# Editing a minibinder against an Aeromonas LysR regulator

The target was a LysR family transcriptional regulator from Aeromonas, possibly just one domain of it.

Target sequence: MNIARLKNFTEIVKNNFNISATAEKLYTSQPTLSKQMKMLEEELGQALFTRKGKNLAGLTPMGEQVMELARGVVAQVEQIGQLSLGDQLATSGVLRIATTHTMARYKLCRRSLPNSPAATPR

Starting binder: SRFMRVIMNFFRSMGMTVELISVTEREEDGIHIFELEVEYSSGERQRFRFRIREEGDIYYLEIQLLN

Modelled complex:
């Protein structure tokens, strides 16, 4: 079970089943988002979405049950992220990282950018 | 933009799928500066400043919480 797919599932529901608009909001692609939803449905062995033509129309009964549980999972994962971010910023007020736009993860970086802000918590 | 993709990927790597409420962008001496307000799934809002420089394929970010 992939937490990122559950989060993306909840985002599609919150954006009225519009995959294109959801992908835009999340700064990802529609093909990527659609593939993640197919993988989630395959993993569960059941469809989560109903369809009307090519478009998502709503949730199946299974989709509704998954949405209720996924909402709770997403909220708690987000709380852990907020704790981690707050801890990393508590001492210096600035978090420095290096990444690529294709990398799913980042690395901490000691190097300051030119005219870096003074370390001021707030 | 490619900078916003990097910013949103940072939030996702932290386990957060945030709603972007507002964003401003400016550039100073080759540093792109984004000030954004996001909303968590709890409804709580937080403001951030991201200072970003692209060097080849690598993005260097400085991230601050704002009031």
């Amino acid at each position: 079970m992939n937490i990122a797919r559950l989060k993306n599932f909840t985002e599609i529901v919150k954006n009225n089943f519009n995959i294109s608009a959801t992908a835009e909001k999340l700064y990802t692609s529609q093909p990527t988002l659609s593939k993640q939803m197919k993988m989630l449905e395959e993993e569960l062995g059941q469809a989560l979405f109903t369809r009307k033509g090519k478009n998502l129309a709503g949730l199946t009964p299974m989709g509704e049950q998954v949405m209720e549980l996924a909402r709770g999972v997403v909220a708690q994962v987000e709380q852990i992220g907020q704790l981690s971010l707050g801890d990393q910023l508590a001492t210096s007020g600035v978090l420095r990282i290096a990444t690529t736009h294709t990398m799913a993860r980042y690395k901490l970086c000691r190097r300051s950018l030119p005219n870096s802000p003074a370390a001021t918590p707030r | 933009s490619r900078f916003m993709r990097v910013i949103m990927n940072f939030f996702r790597s932290m386990g957060m799928t945030v709603e972007l409420i507002s964003v401003t962008e400016r550039e100073e001496d080759g540093i792109h500066i984004f000030e954004l307000e996001v909303e968590y799934s709890s409804g709580e809002r937080q403001r951030f400043r991201f200072r970003i420089r692209e060097e080849g394929d690598i993005y260097y970010l400085e991230i601050q919480l704002l009031n």

All structures and outcomes here are a model's predictions, plausible but never checked by experiment.

## The binder's strands and loops

The first variant combined R51V and N67Y. The binder's Arg51 had rested against target Leu113 and hydrogen-bonded to the Pro114 backbone, while Asn67 had no regular partner. The pair came out behind in the prediction, so the starting design remained the reference, the best design so far. Valine, short and nonpolar, lost the hydrogen bond and only grazed Leu113, a plausible cause. Tyr67 found no partner.

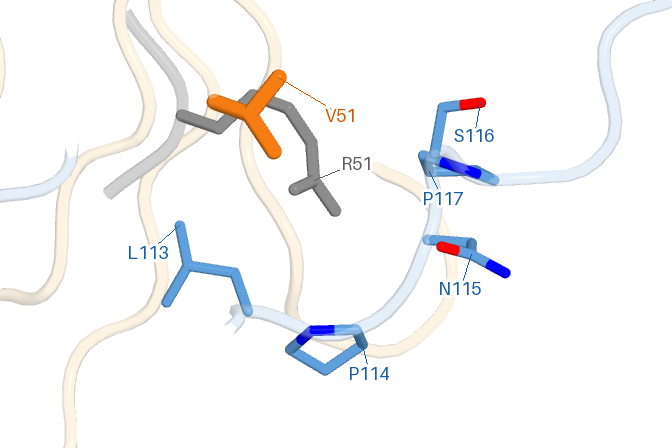
R51V near target Leu113 and Pro114, with the old side chain gray, the new one orange and target residues blue. These views use one predicted model apiece and draw its polar contacts as dashes; some don't hold up in repeat predictions, and the text doesn't count them.

Next came S41M and L65R. Ser41 had hydrogen-bonded to target Glu78, and Leu65 had touched Leu89. Predicted binding was essentially unchanged. Met41 kept the backbone bond and exchanged the side-chain one for contact with target Val74 and Ala75, perhaps an even trade. Arg65 still reached Leu89.

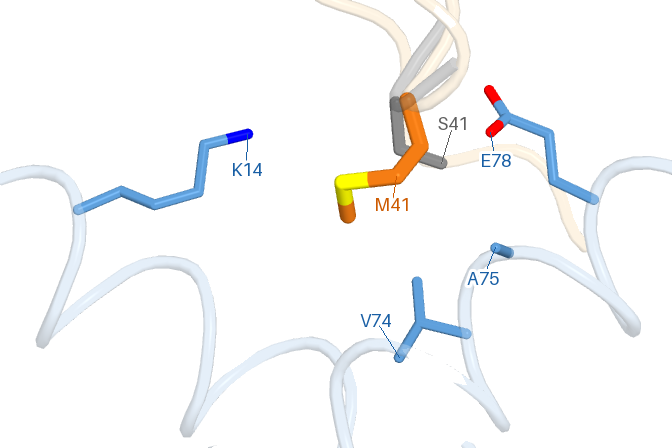
S41M beside target Val74, Ala75 and Glu78.

M14A, Y40N, D57E and L66E arrived together. Met14 had lain against target Ser84, Leu85 and Tyr106, and Tyr40 against Gln82; the other two, in loops, made little contact. This variant was computed to be strongly unfavorable. The model could not place the binder reliably, possibly because two large interface side chains had shrunk.

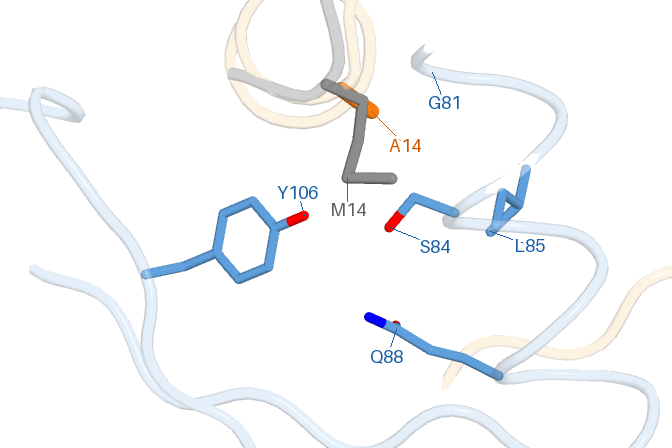
M14A facing target Ser84, Leu85 and Tyr106.

M16I and E19D changed a loop methionine touching target Glu78, Gly81 and Gln82, and a strand glutamate that brushed Lys25. The prediction hardly moved. Ile16 lost Glu78, while Asp19 formed a salt bridge with Lys25 but approached the target's negative Glu11, so gains and costs may have cancelled.

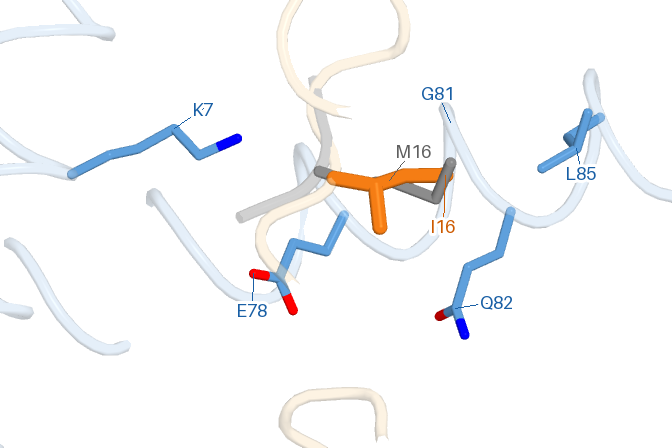
M16I near target Glu78, Gly81 and Gln82.

## The binder's helix

F10Y was paired with Q64N. Phe10 had nestled among target Leu85, Leu95, Ile97 and Tyr106, and Gln64 had met Val94 and Pro117. The variant was predicted to bind more weakly. Tyr10 lost Leu85, and the shorter Asn64 lost Pro117. A hydroxyl may be ill-suited to the greasy patch around position 10.

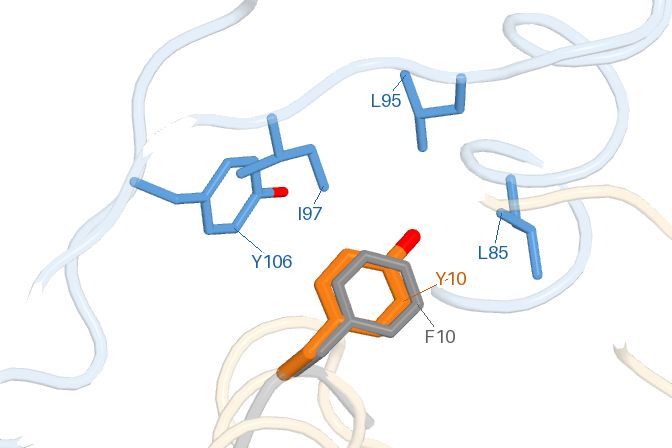
F10Y among target Leu85, Leu95, Ile97 and Tyr106.

The same phenylalanine changed in F10I, alongside Y40F, Y60F and L65V. Tyr40 had touched target Gln82, Tyr60 had covered Ala98, Cys109 and Arg111, and Leu65 had met Leu89. The set was computed to be unfavorable. Those three positions kept their partners, but Ile10 retained only Ile97, suggesting that it could not fill the ring's space.

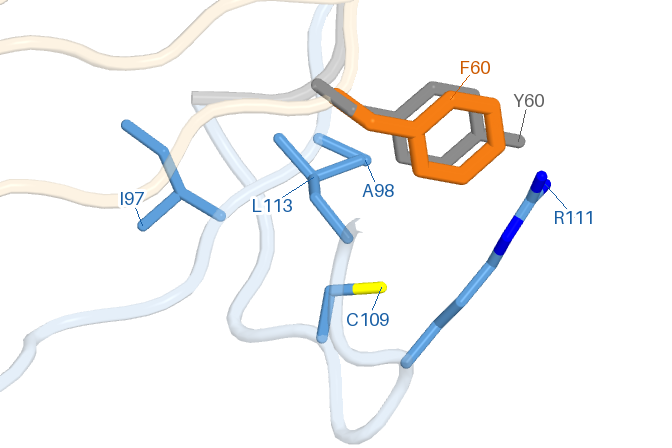
Y60F against target Ala98, Cys109 and Arg111.

M14F replaced the methionine beside target Ser84, Leu85 and Tyr106, while E19D again shortened the glutamate near Lys25. This pair came out ahead in the prediction and became the reference. Phe14 kept those partners and added Gln88, although binder Phe10 lost Tyr106. Asp19 again bridged to Lys25. A broad ring may cover the target helix better, but neither edit was tested alone.

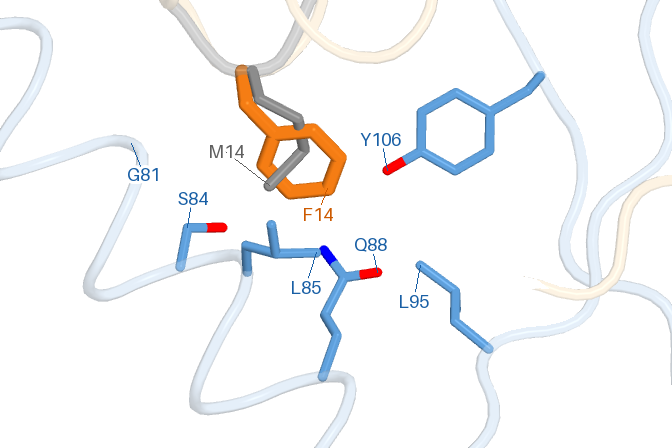
M14F beside target Ser84, Leu85, Gln88 and Tyr106.

M8H altered a single helix residue that had leaned on target Tyr27. The variant was predicted to bind more tightly, and the edit was carried forward. His8 touched both Leu26 and Tyr27 and hydrogen-bonded to the Leu26 backbone. Its ring offers a hydrogen-bond donor that methionine lacks, which probably helped.

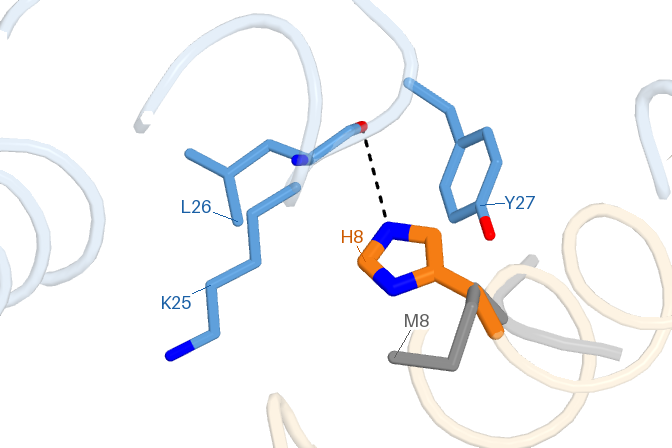
M8H next to target Leu26 and Tyr27.

A turn away, M4L changed a residue that by now only skimmed target Tyr27. It came out behind in the prediction. Leu4 was just as peripheral, and although distant binder Leu65 lost target Leu89, the local contacts did not explain the result.

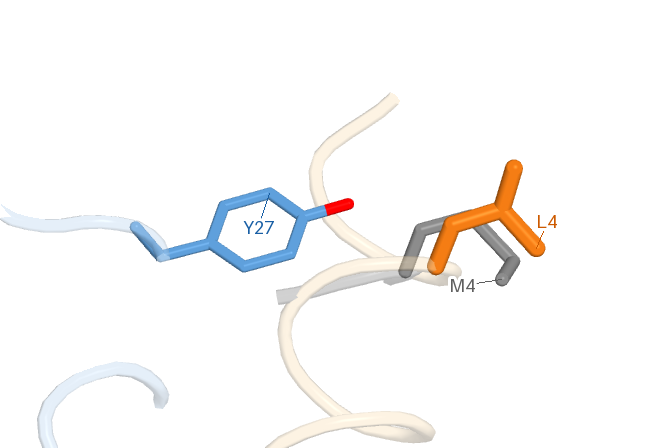
M4L near target Tyr27.

## The binder's sheet and surrounding contacts

S13K, R51H, E62N and L65K were tried together. Ser13 had touched target Tyr106, Arg51 the Leu113 to Pro117 loop, and Leu65 Leu89. Glu62 had formed a salt bridge with target Arg96 and hydrogen bonds to Ser116 and the Leu113 backbone. The variant was predicted to bind much more weakly. Asn62 lost all those polar links and His51 scarcely reached the loop, which likely outweighed Lys13's new contact with target Met103. Lys65 kept Leu89.

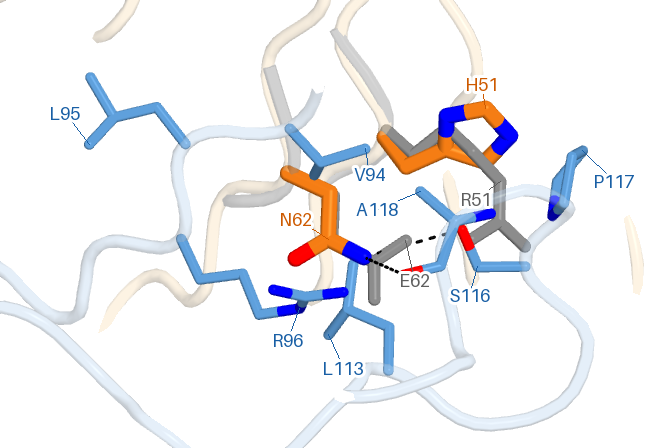
E62N and R51H near target Arg96, Leu113, Ser116 and Pro117.

Another variant combined S13L, D19S, S41Q and R51K. Ser13 and Arg51 had the partners just described, Asp19 had bridged to target Lys14 and Lys25, and Ser41 had met Ala75 and Glu78. It fell far behind in the prediction. Leu13 gained target Met103 and Gln41 gained Val74, but Ser19 lost the salt bridges. Lys51 lost the Pro114 bond, and binder Glu62 lost its bonds to the same loop, hinting that positive charge alone cannot replace arginine.

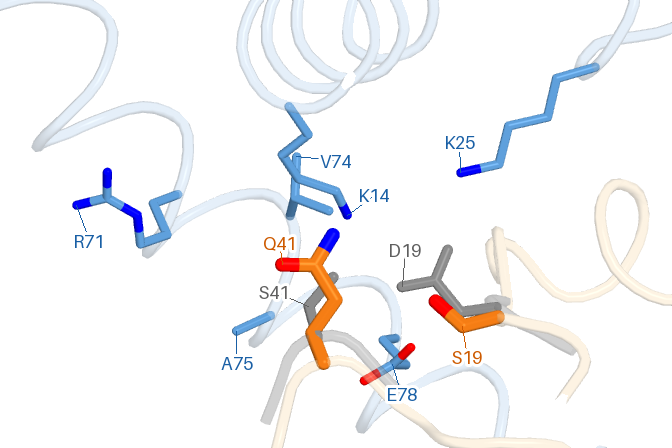
S41Q and D19S with target Lys14, Lys25, Val74 and Glu78.

Q46N shortened a strand residue with no lasting target contact. Its computed effect was about neutral. Asn46 only brushed target Gln82, and probably lay too far out to matter.

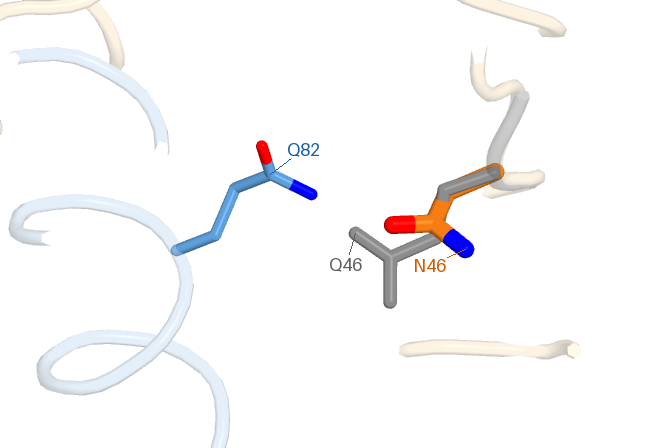
Q46N near target Gln82.

S41M, Y60F and L65R then returned with I58T. In the reference, Ser41 met target Ala75 and Glu78, Tyr60 touched Ala98 and Cys109, Leu65 met Leu89, and Ile58 skimmed Ala98 to Thr100. The combination was computed to be favorable and became the reference. Met41 spread across target Lys14, Arg71, Val74 and Ala75, keeping its backbone bond to Glu78. Phe60 added Arg111, Arg65 kept Leu89, and Thr58 stayed marginal. Extra buried surface may have helped, but S41M with L65R had earlier been neutral, so no single edit could take the credit.

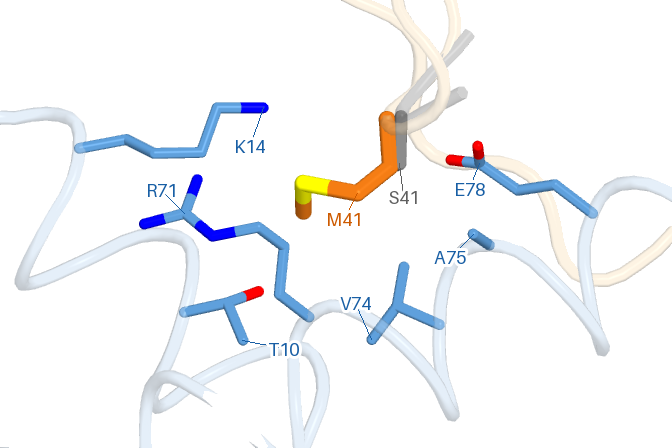
S41M against target Lys14, Arg71, Val74 and Ala75.

## Around the target's helices and loops

E44T changed a strand glutamate in faint contact with target Gln82. The variant came out roughly level in the prediction and was not kept. Thr44 had no regular partner, suggesting the old contact had contributed little.

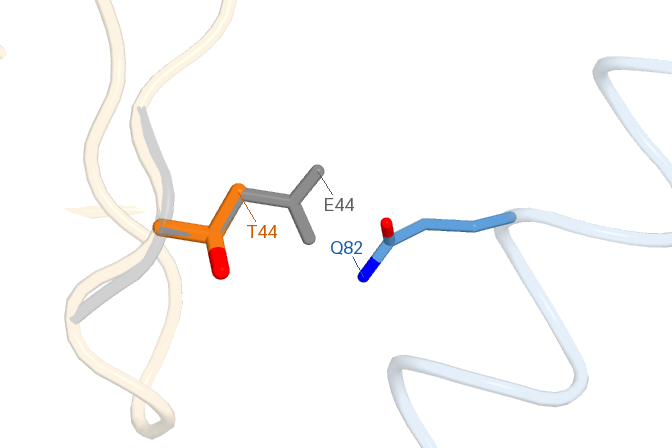
E44T near target Gln82.

S13T and E55D altered the serine against target Tyr106 and a glutamate salt-bridged to Arg111. Predicted binding stayed about the same, leaving the reference in place. Thr13 kept Tyr106, while the shorter Asp55 lost the bridge, which may therefore be dispensable.

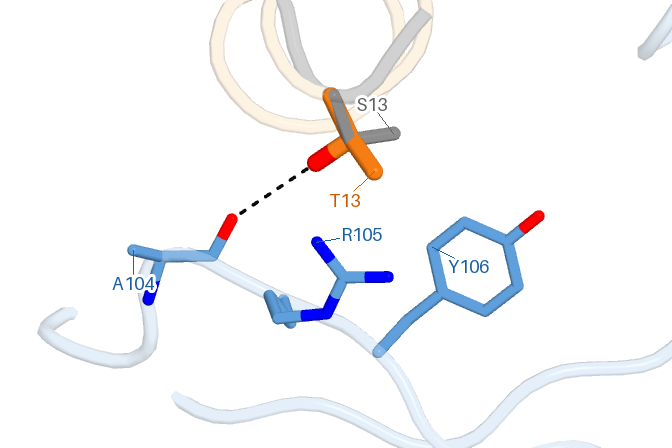
S13T beside target Tyr106.

R5T, G15L, M16N and E62F spanned the interface. Arg5 had touched target Tyr27, the Gly15 backbone had bonded to Lys7, Met16 had covered Glu78, Gly81 and Gln82, and Glu62 had held Arg96, Leu113 and Ser116. The result was computed to be highly unfavorable, with no dependable binding arrangement. A strained turn without glycine, lost nonpolar contact and the removal of Glu62's charge could each have contributed.

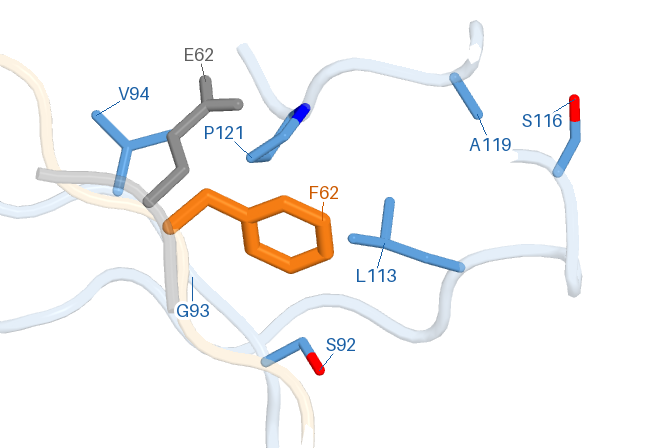
E62F near target Val94, Leu113 and Ser116.

## The whole interface

The best design carried H8, F14 and the other retained changes from the edits M8H, M14F, E19D, S41M, I58T, Y60F and L65R. It came out far ahead of the start in the prediction, with a confidently modelled interface.

Final binder: SRFMRVIHNFFRSFGMTVDLISVTEREEDGIHIFELEVEYMSGERQRFRFRIREEGDTYFLEIQRLN

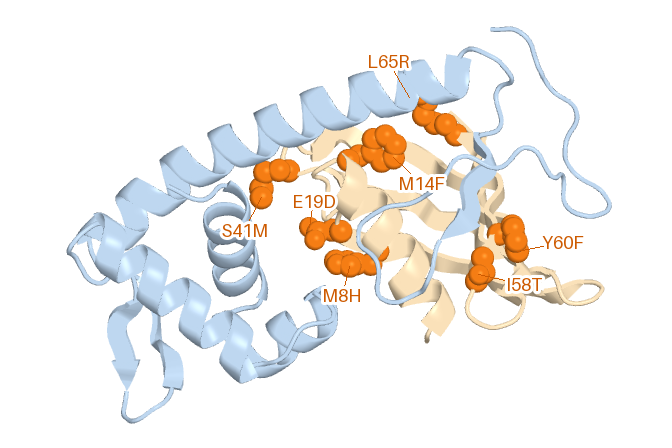
The final complex, with the target pale blue, the binder pale orange and side chains that differ from the start as orange spheres.

The predictions favored a binder whose Tyr59, Leu61 and Ile63 paired through their backbones with the target strand from Leu95 to Thr99. On the binder's helix, they favored phenylalanines at 10 and 14 against the nonpolar surface around target Leu85 and Tyr106, and histidine at 8 beside Leu26 and Tyr27. Binder Glu62 supplied an acid for target Arg96 and, with Arg51, hydrogen-bonded to the loop beginning around Leu113. Asp19 near the target's lysines and Met41 against Val74 and Ala75 also fitted, though both were tested only in combinations.

Binder positions 44 and 46 tolerated the edits tried, whereas leucine at 4 was disfavored. Judging from grouped edits, the predictions argued against shrinking positions 10 or 14, adding a hydroxyl at 10, and replacing Arg51 or Glu62.